Refining a minibinder against a bacterial response regulator receiver domain

The binder covers one helix of its target, a bacterial response regulator receiver domain-containing protein, along with neighbouring loops and the start of another helix. This surface is largely hydrophobic, with several acidic side chains around it. The binder has 65 residues in two helices, and the first helix makes most of the contacts.

Target sequence: MSKTSFIAIVDDDEMIGEATTELVEAFGLDARTFASAEAFLGSGCVPQTSCLIADMQMPGLSGLQLHCTLIKSGHRIPVIFITAFPDERVRKRALKAGATCYLNKPFDPMALLDCIRSAIGPWEGGPDV

Starting binder sequence: RRRLSRREKLRIIIAARRLLQAMALQEVRRALREDGGADAEELVNRAEERSDEDFAEFEEELRRQ

In silico complex, binder last:
């Protein structure tokens, strides 16, 4: 992993974004929060993003639309979707499109850890689960 | 391979608690927006109970590690 890589967290709910960032950092990873898909895309941070944790429902571009935009731009970033509105057909589409995980809110914080492990493999300082 | 220190576990526990609470509060806000007649106190109480239960399960699982 490059020395400047981080987990990007895209969620328009500030409290969830901040809390998710704190949890990812507590797992031993660097993380950054973005309040929208557009903010993330415009940040210049895409090349340094090792994994994307994206809320499915957001104003503007949805999480799924963000993922599709990244694919069309040639970026193959592992994606973990979170959603307050689980839908099995959407889940199957997301996973078929290459998403690593699809988590329903409220999700188990340990499930998020497992998803991150699946997305990027082991890292230094991470919990041994 | 390294076992987490007590401080590292505490940091994870605090962050997980905040995340579970934030998700519970988001659900309450959504429910109130969808149903203007919803009982806010009841929704908050149920969300807090769920969050406490989820947190207790998470904390117990983490202690086993």
């Amino acid at each position: 992993m490059s020395k400047t890589s981080f987990i990007a967290i895209v969620d328009d709910d500030e409290m969830i974004g901040e809390a998710t960032t704190e949890l990812v950092e507590a797992f031993g990873l660097d993380a950054r929060t973005f309040a929208s898909a557009e903010a993330f895309l415009g940040s210049g941070c895409v090349p340094q993003t090792s994994c994307l944790i994206a809320d499915m429902q957001m104003p503007g571009l949805s999480g799924l639309q963000l993922h599709c935009t990244l694919i069309k731009s040639g970026h193959r970033i592992p994606v973990i979707f979170i959603t307050a509105f689980p839908d099995e057909r959407v889940r199957k589409r997301a996973l078929k499109a290459g998403a690593t995980c699809y988590l329903n809110k409220p999700f188990d914080p340990m499930a998020l850890l497992d998803c991150i492990r699946s997305a990027i493999g082991p890292w230094e300082g991470g919990p041994d689960v | 391979r390294r076992r987490l220190s007590r401080r590292e576990k505490l940091r994870i526990i605090i962050a997980a608690r905040r995340l579970l609470q934030a998700m519970a509060l988001q659900e309450v806000r959504r429910a109130l927006r969808e149903d203007g007649g919803a009982d806010a106190e009841e929704l908050v109480n149920r969300a807090e109970e769920r969050s406490d239960e989820d947190f207790a399960e998470f904390e117990e699982e983490l202690r086993r590690q």

All structures and outcomes here are computed rather than measured, with each effect judged by comparing predicted interfaces. Each candidate carries one or more swaps and is compared with the current lead, the best design so far. Residues belong to the binder unless they are marked as the target's.

The first candidate is R1G/R30L/L32I. R1, in the opening loop, grazes target D128. In the first helix, R30 rests against target F85, while L32 has no lasting contact. The candidate ranks about the same, so the starting design remains the current lead. G1 and L30 meet the same partners as before and I32 finds none, which fits the unchanged result.

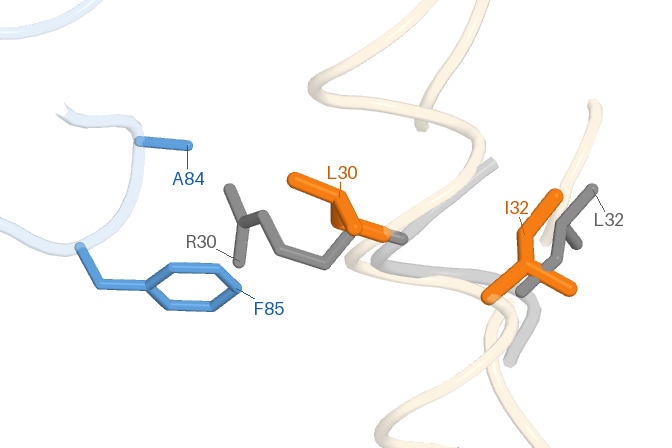
R30L and L32I with target A84 and F85; old side chains are gray, new ones orange and target residues blue. In every panel, a dashed line is a polar contact in that particular model; the text counts only contacts that most of the models share.

Next comes L4P/L20Y/R30L. L4, in the opening loop, lies against target P127, L20 in the first helix against target P109, and R30 against target F85. This combination ranks better and becomes the current lead. Y20 and L30 keep their partners, P4 has no steady one, and L25 now reaches target M15. Aromatic rings often stack well on proline, so Y20 is a plausible contributor, although it is not tested alone.

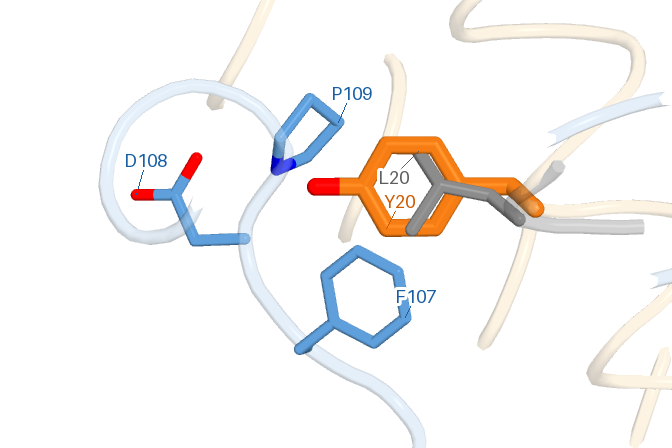
L20Y beside target F107, D108 and P109.

R11K/A22I/F58M involves both helices. In the first, R11 touches target A26 and A22 sits against target M15 and I16; in the second, F58 covers target P109 and M110. The candidate ranks far worse. It cannot be placed reliably on the target, so its contacts are unknown. Losing the ring at 58 or adding a branched side chain at 22 could be responsible.

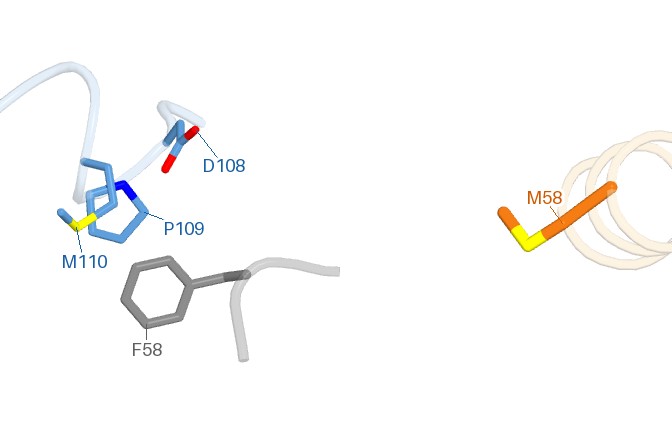
F58M, laid onto the earlier design's pose, with target D108, P109 and M110.

In R1G/Y20L/V28I, the outgoing R1 lies near the similarly charged target R117, Y20 rests on target P109, and V28 in the first helix has no regular partner. The result ranks worse, and Y20 stays. L20 still touches target P109, and L19 picks up target T20. Since R1G was earlier part of a neutral set and I28 makes no contact, this adds indirect support for tyrosine at 20.

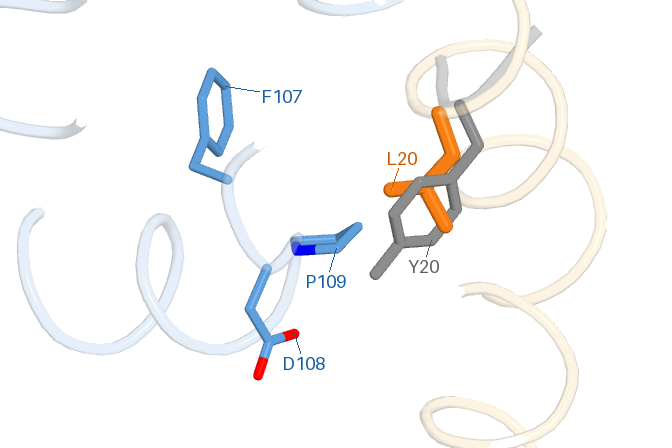
Y20L beside target F107, D108 and P109.

The single swap R18K changes a first-helix arginine that forms a salt bridge with target E22. It ranks level with the current lead and is not kept. Lysine makes the same bridge, suggesting that either positive side chain serves here.

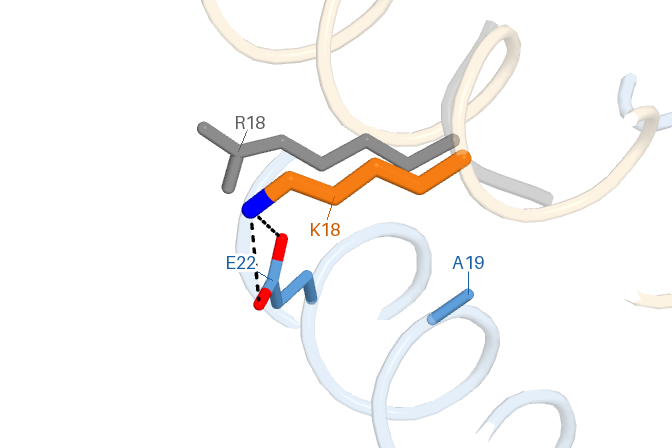
R18K with target A19 and E22.

I12W/R18N/Q26I runs along the first helix. I12 nestles against target A26 and F27, R18 pairs with target E22, and Q26 hydrogen-bonds to target D13 and K105 while touching target I16. This candidate ranks far worse, and no dependable arrangement of the complex emerges. Each swap is a possible cause: tryptophan may crowd its site, asparagine has no charge for a salt bridge, and an isoleucine side chain cannot form hydrogen bonds.

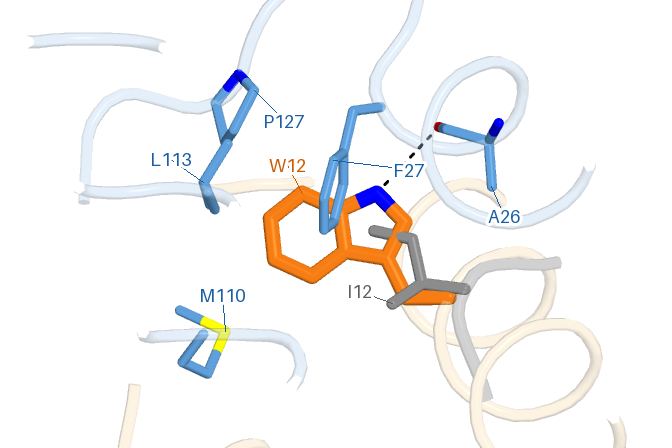
I12W among target A26, F27, M110, L113 and P127.

R1Q/A16Y/Q26F replaces the arginine near target R117, a first-helix alanine against target P109, and the glutamine bonded to target D13 and K105. It ranks far worse, with the binder's position left uncertain. Tyrosine may need more room than position 16 offers, and phenylalanine would leave the charged partners of Q26 without its hydrogen bonds. The two explanations cannot be separated.

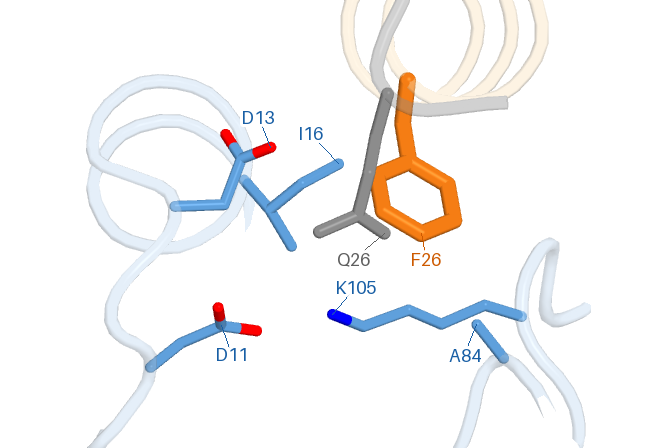
Q26F among target D11, D13, I16, A84 and K105.

R1S/E61R/Q65M alters both ends of the chain. R1 is near target R117, and the terminal Q65 only brushes target M110 and D128. E61, in the second helix, has no stable contact in the current lead, though in the starting design it lies near the acidic target D108. The candidate ranks better, and all three swaps are carried forward.

R61 now forms a salt bridge with target D108, and M65 lies against target M110 and V129. S1 touches target D128, whose backbone also hydrogen-bonds to that of R2. Relief of charge repulsion, a new charge pair and added hydrophobic contact may all contribute.

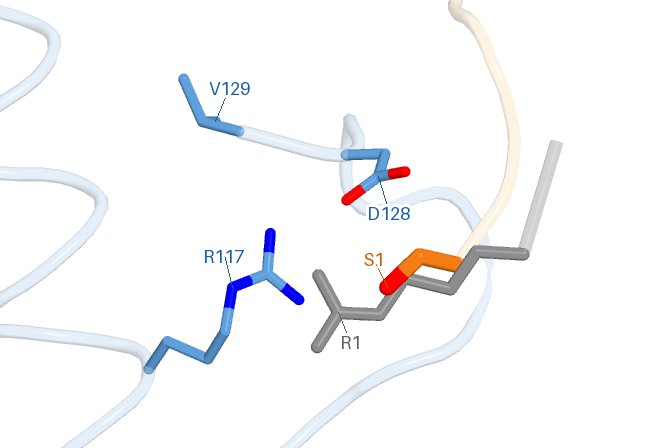
R1S with target R117, D128 and V129.

A31T/L32I/M65R changes two first-helix residues without steady target contacts, plus the methionine on target M110 and V129. It ranks worse and is set aside. T31 and I32 gain no partners, and R65 keeps target V129 but loses target M110, while M23 adds a contact with target K105. The likeliest cost is the loss of hydrophobic packing at 65, though threonine and isoleucine may also suit the helix less well.

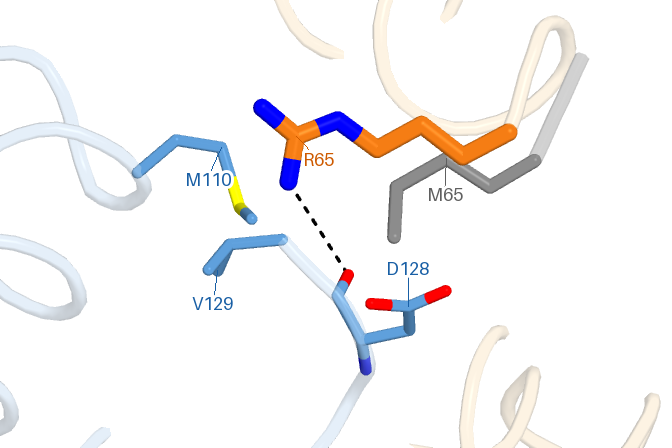
M65R with target M110, D128 and V129.

A15T enlarges a first-helix alanine that sits against target E22 and L23. The ranking is essentially unchanged, and A15 stays. Threonine touches the same pair, so the site appears to accept a slightly larger side chain without rewarding it.

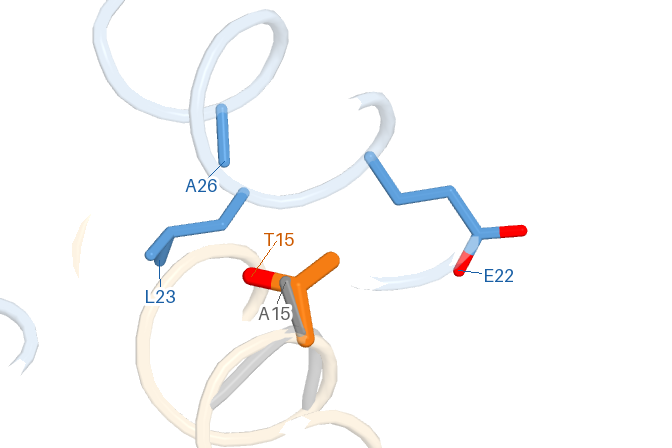
A15T with target E22, L23 and A26.

R18K is now made in the updated lead, where R18 still pairs with target E22. Again it ranks about the same, and arginine is retained. K18 preserves the salt bridge, so the two residues look interchangeable in both backgrounds.

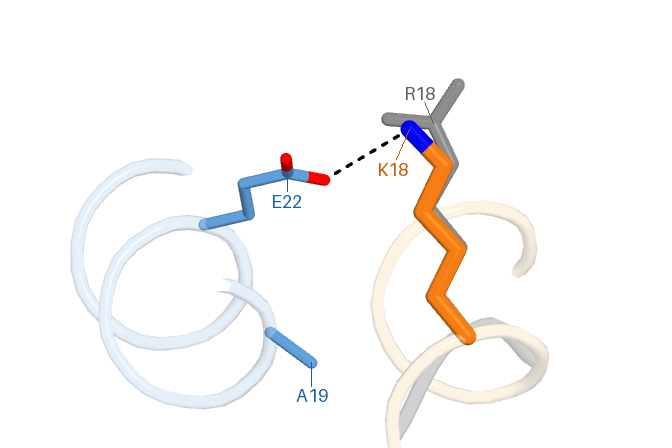
R18K beside target A19 and E22.

In S1K/I12F/M23V, S1 starts out touching target D128, and I12 touching target A26, F27 and P127. M23, in the first helix, lies among target I16, P106 and F107. The candidate ranks far worse.

F12 spreads across target L23, A26, F27, P109 and M110, V23 trades target F107 for target K105, and K1 only skims target D128. R18 and Y20 gain some packing, but A16 loses target P109 and M65 loses target V129. The larger ring may shift the binder while the shorter valine underfills its site. A residue that touches more neighbours does not necessarily fit better.

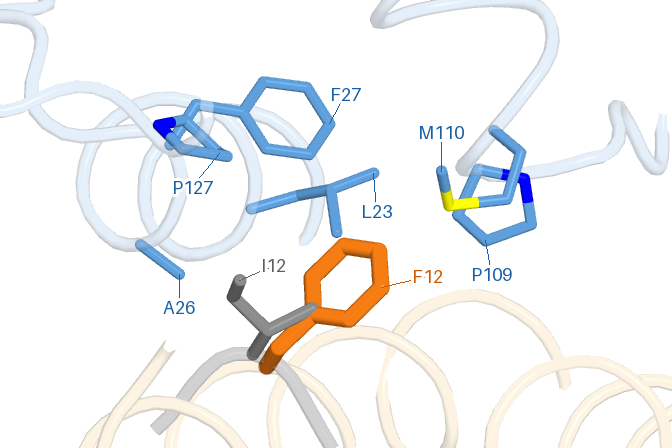
I12F among target L23, A26, F27, P109, M110 and P127.

R2T/R11V/F58L follows. R2, in the opening loop, touches target G125 and shares a backbone hydrogen bond with target D128. R11 lies along target E25 and A26, and F58 covers target P109 and M110. This set ranks worse than the current lead.

T2 hydrogen-bonds to target R117 and contacts target P127, D128 and V129, while R61 and L62 reach target M110. However, V11 loses target E25 and L58 loses target P109. The losses from these smaller side chains may outweigh the gains elsewhere.

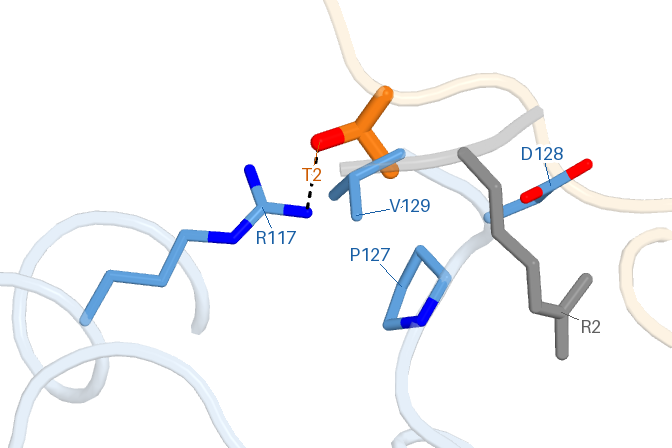
R2T, with the old binder laid onto the new pose, beside target R117, P127, D128 and V129.

L62I changes a second-helix leucine that has no consistent contact with the target. It ranks better and becomes the current lead. I62 makes only glancing contact with target M110. Elsewhere E8 settles against target P127, while S1 and A16 lose their contacts with target D128 and P109, respectively. The gain belongs to this one swap, but the contacts do not clearly explain it.

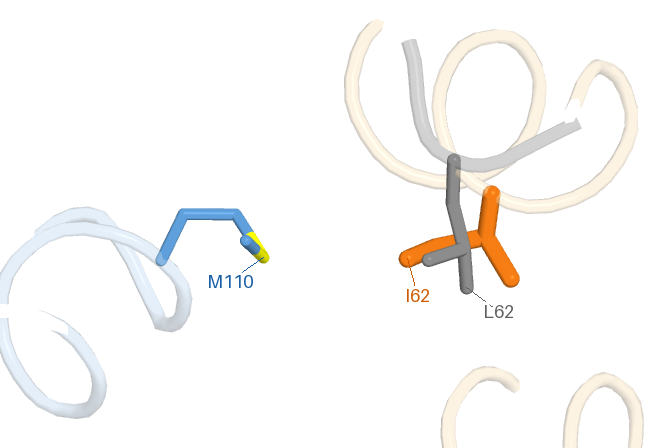
L62I with target M110.

S1A/A22E/F58W replaces a serine now without a partner, the alanine on target M15 and I16, and the phenylalanine on target P109 and M110. The result ranks far worse.

E22 in the binder keeps only target M15, and W58 moves off target M110 to lie on target F107, D108 and P109. A1, A16 and R18 gain contacts, including a salt bridge from R18 to target E18, while E8 and L25 lose theirs. A charge on a hydrophobic patch, an oversized ring at 58, or both may disturb the fit.

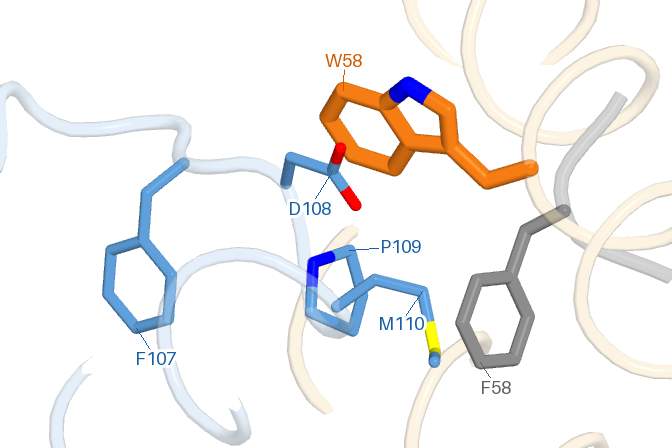
F58W with target F107, D108, P109 and M110.

R2H/L19I/A22K affects R2, with its backbone bond to target D128, L19 in the first helix, which rests on target A19 and F107, and A22 on target M15 and I16. It ranks far worse and yields no trustworthy placement. Lysine at 22 would again put a charge against hydrophobic residues, and isoleucine, which branches nearer the backbone, may not fill the space as leucine does.

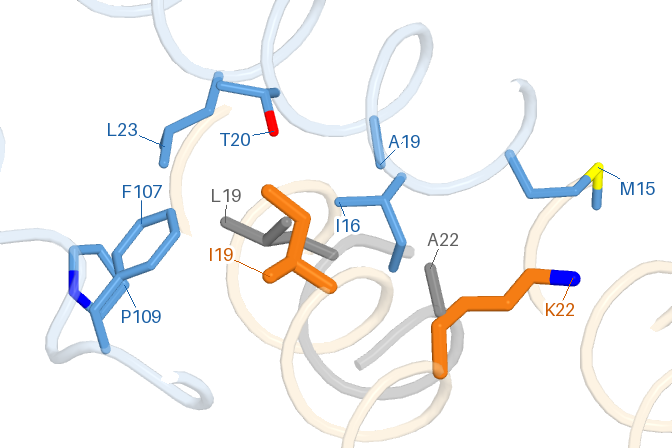
L19I and A22K among target M15, I16, A19, T20, L23, F107 and P109.

A22F alone puts a large ring in place of the alanine on target M15 and I16. It ranks on a par with the current lead, which keeps A22. F22 touches target M15 and A19, while L25 loses target M15. Size alone therefore seems a poor explanation for the earlier candidates with swaps at 22; charge, branching or their accompanying swaps are more likely.

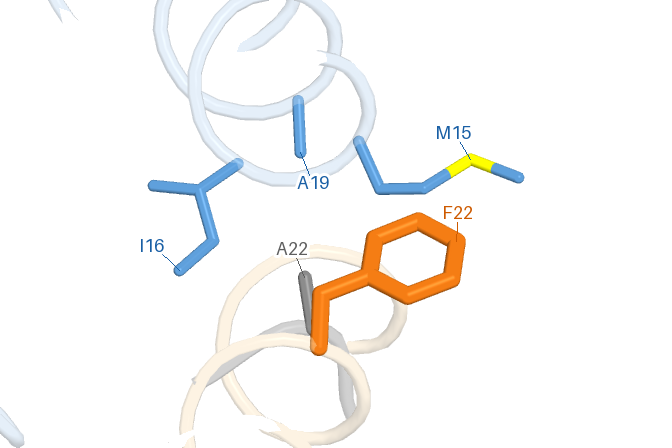
A22F with target M15, I16 and A19.

S1T adds a methyl group to the first residue, which has no settled contact in the current lead. The candidate ranks about the same, and S1 stays. T1 just grazes target D128, probably too lightly to matter.

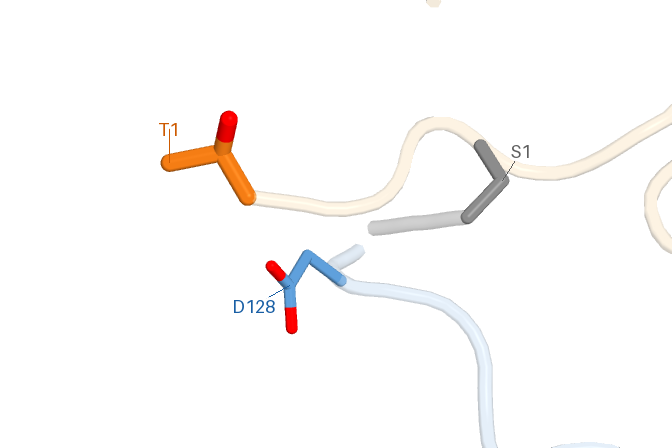
S1T, with the old binder laid onto the new pose, beside target D128.

The best design overall is the L62I candidate, which carries R1S/L4P/L20Y/R30L/E61R/L62I/Q65M. It ranks far better than the starting design, and its interface is predicted with confidence.

Final binder sequence: SRRPSRREKLRIIIAARRLYQAMALQEVRLALREDGGADAEELVNRAEERSDEDFAEFEERIRRM

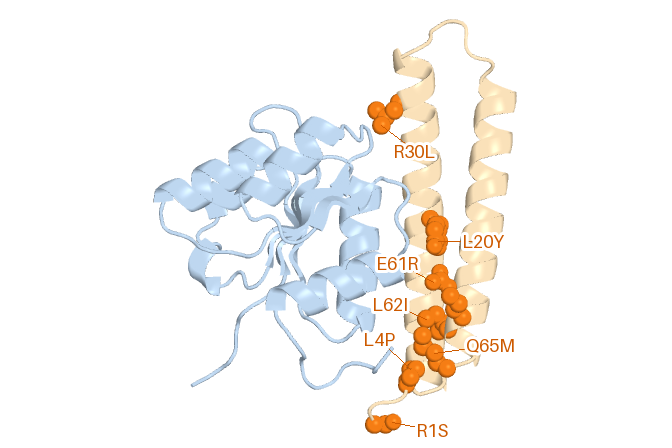
The final complex, with the target pale blue, the binder pale orange and side chains that differ from the start as orange spheres.

Against this target, the predictions favor a first helix with a closely fitted hydrophobic face: I12 on target A26 and F27, A15 on target L23, L19 on target A19 and F107, A22 on target M15 and I16, and M23 on target I16, P106 and F107. Threonine is tolerated at 15 and phenylalanine at 22. The polar partners are arginine or lysine at 18 for target E22, Q26 for target D13 and K105, and R29, never varied, for target D13.

Around target D108, P109 and M110, the favored designs have tyrosine at 20, phenylalanine at 58, a positive charge at 61 and isoleucine at 62. At the chain ends, they have a small neutral residue at 1 and methionine at 65, against target V129. Of these preferences, only isoleucine at 62 is shown to help on its own.

The predictions disfavor combinations that put large rings at 12 or 16, a charge at 22 or 65, or a hydrophobic residue at 26, as well as those that shorten 11 or 23 or replace L19 or F58. Those warnings all come from grouped swaps, so the cautious course is to preserve the central fit and look for better predicted binding around its edges.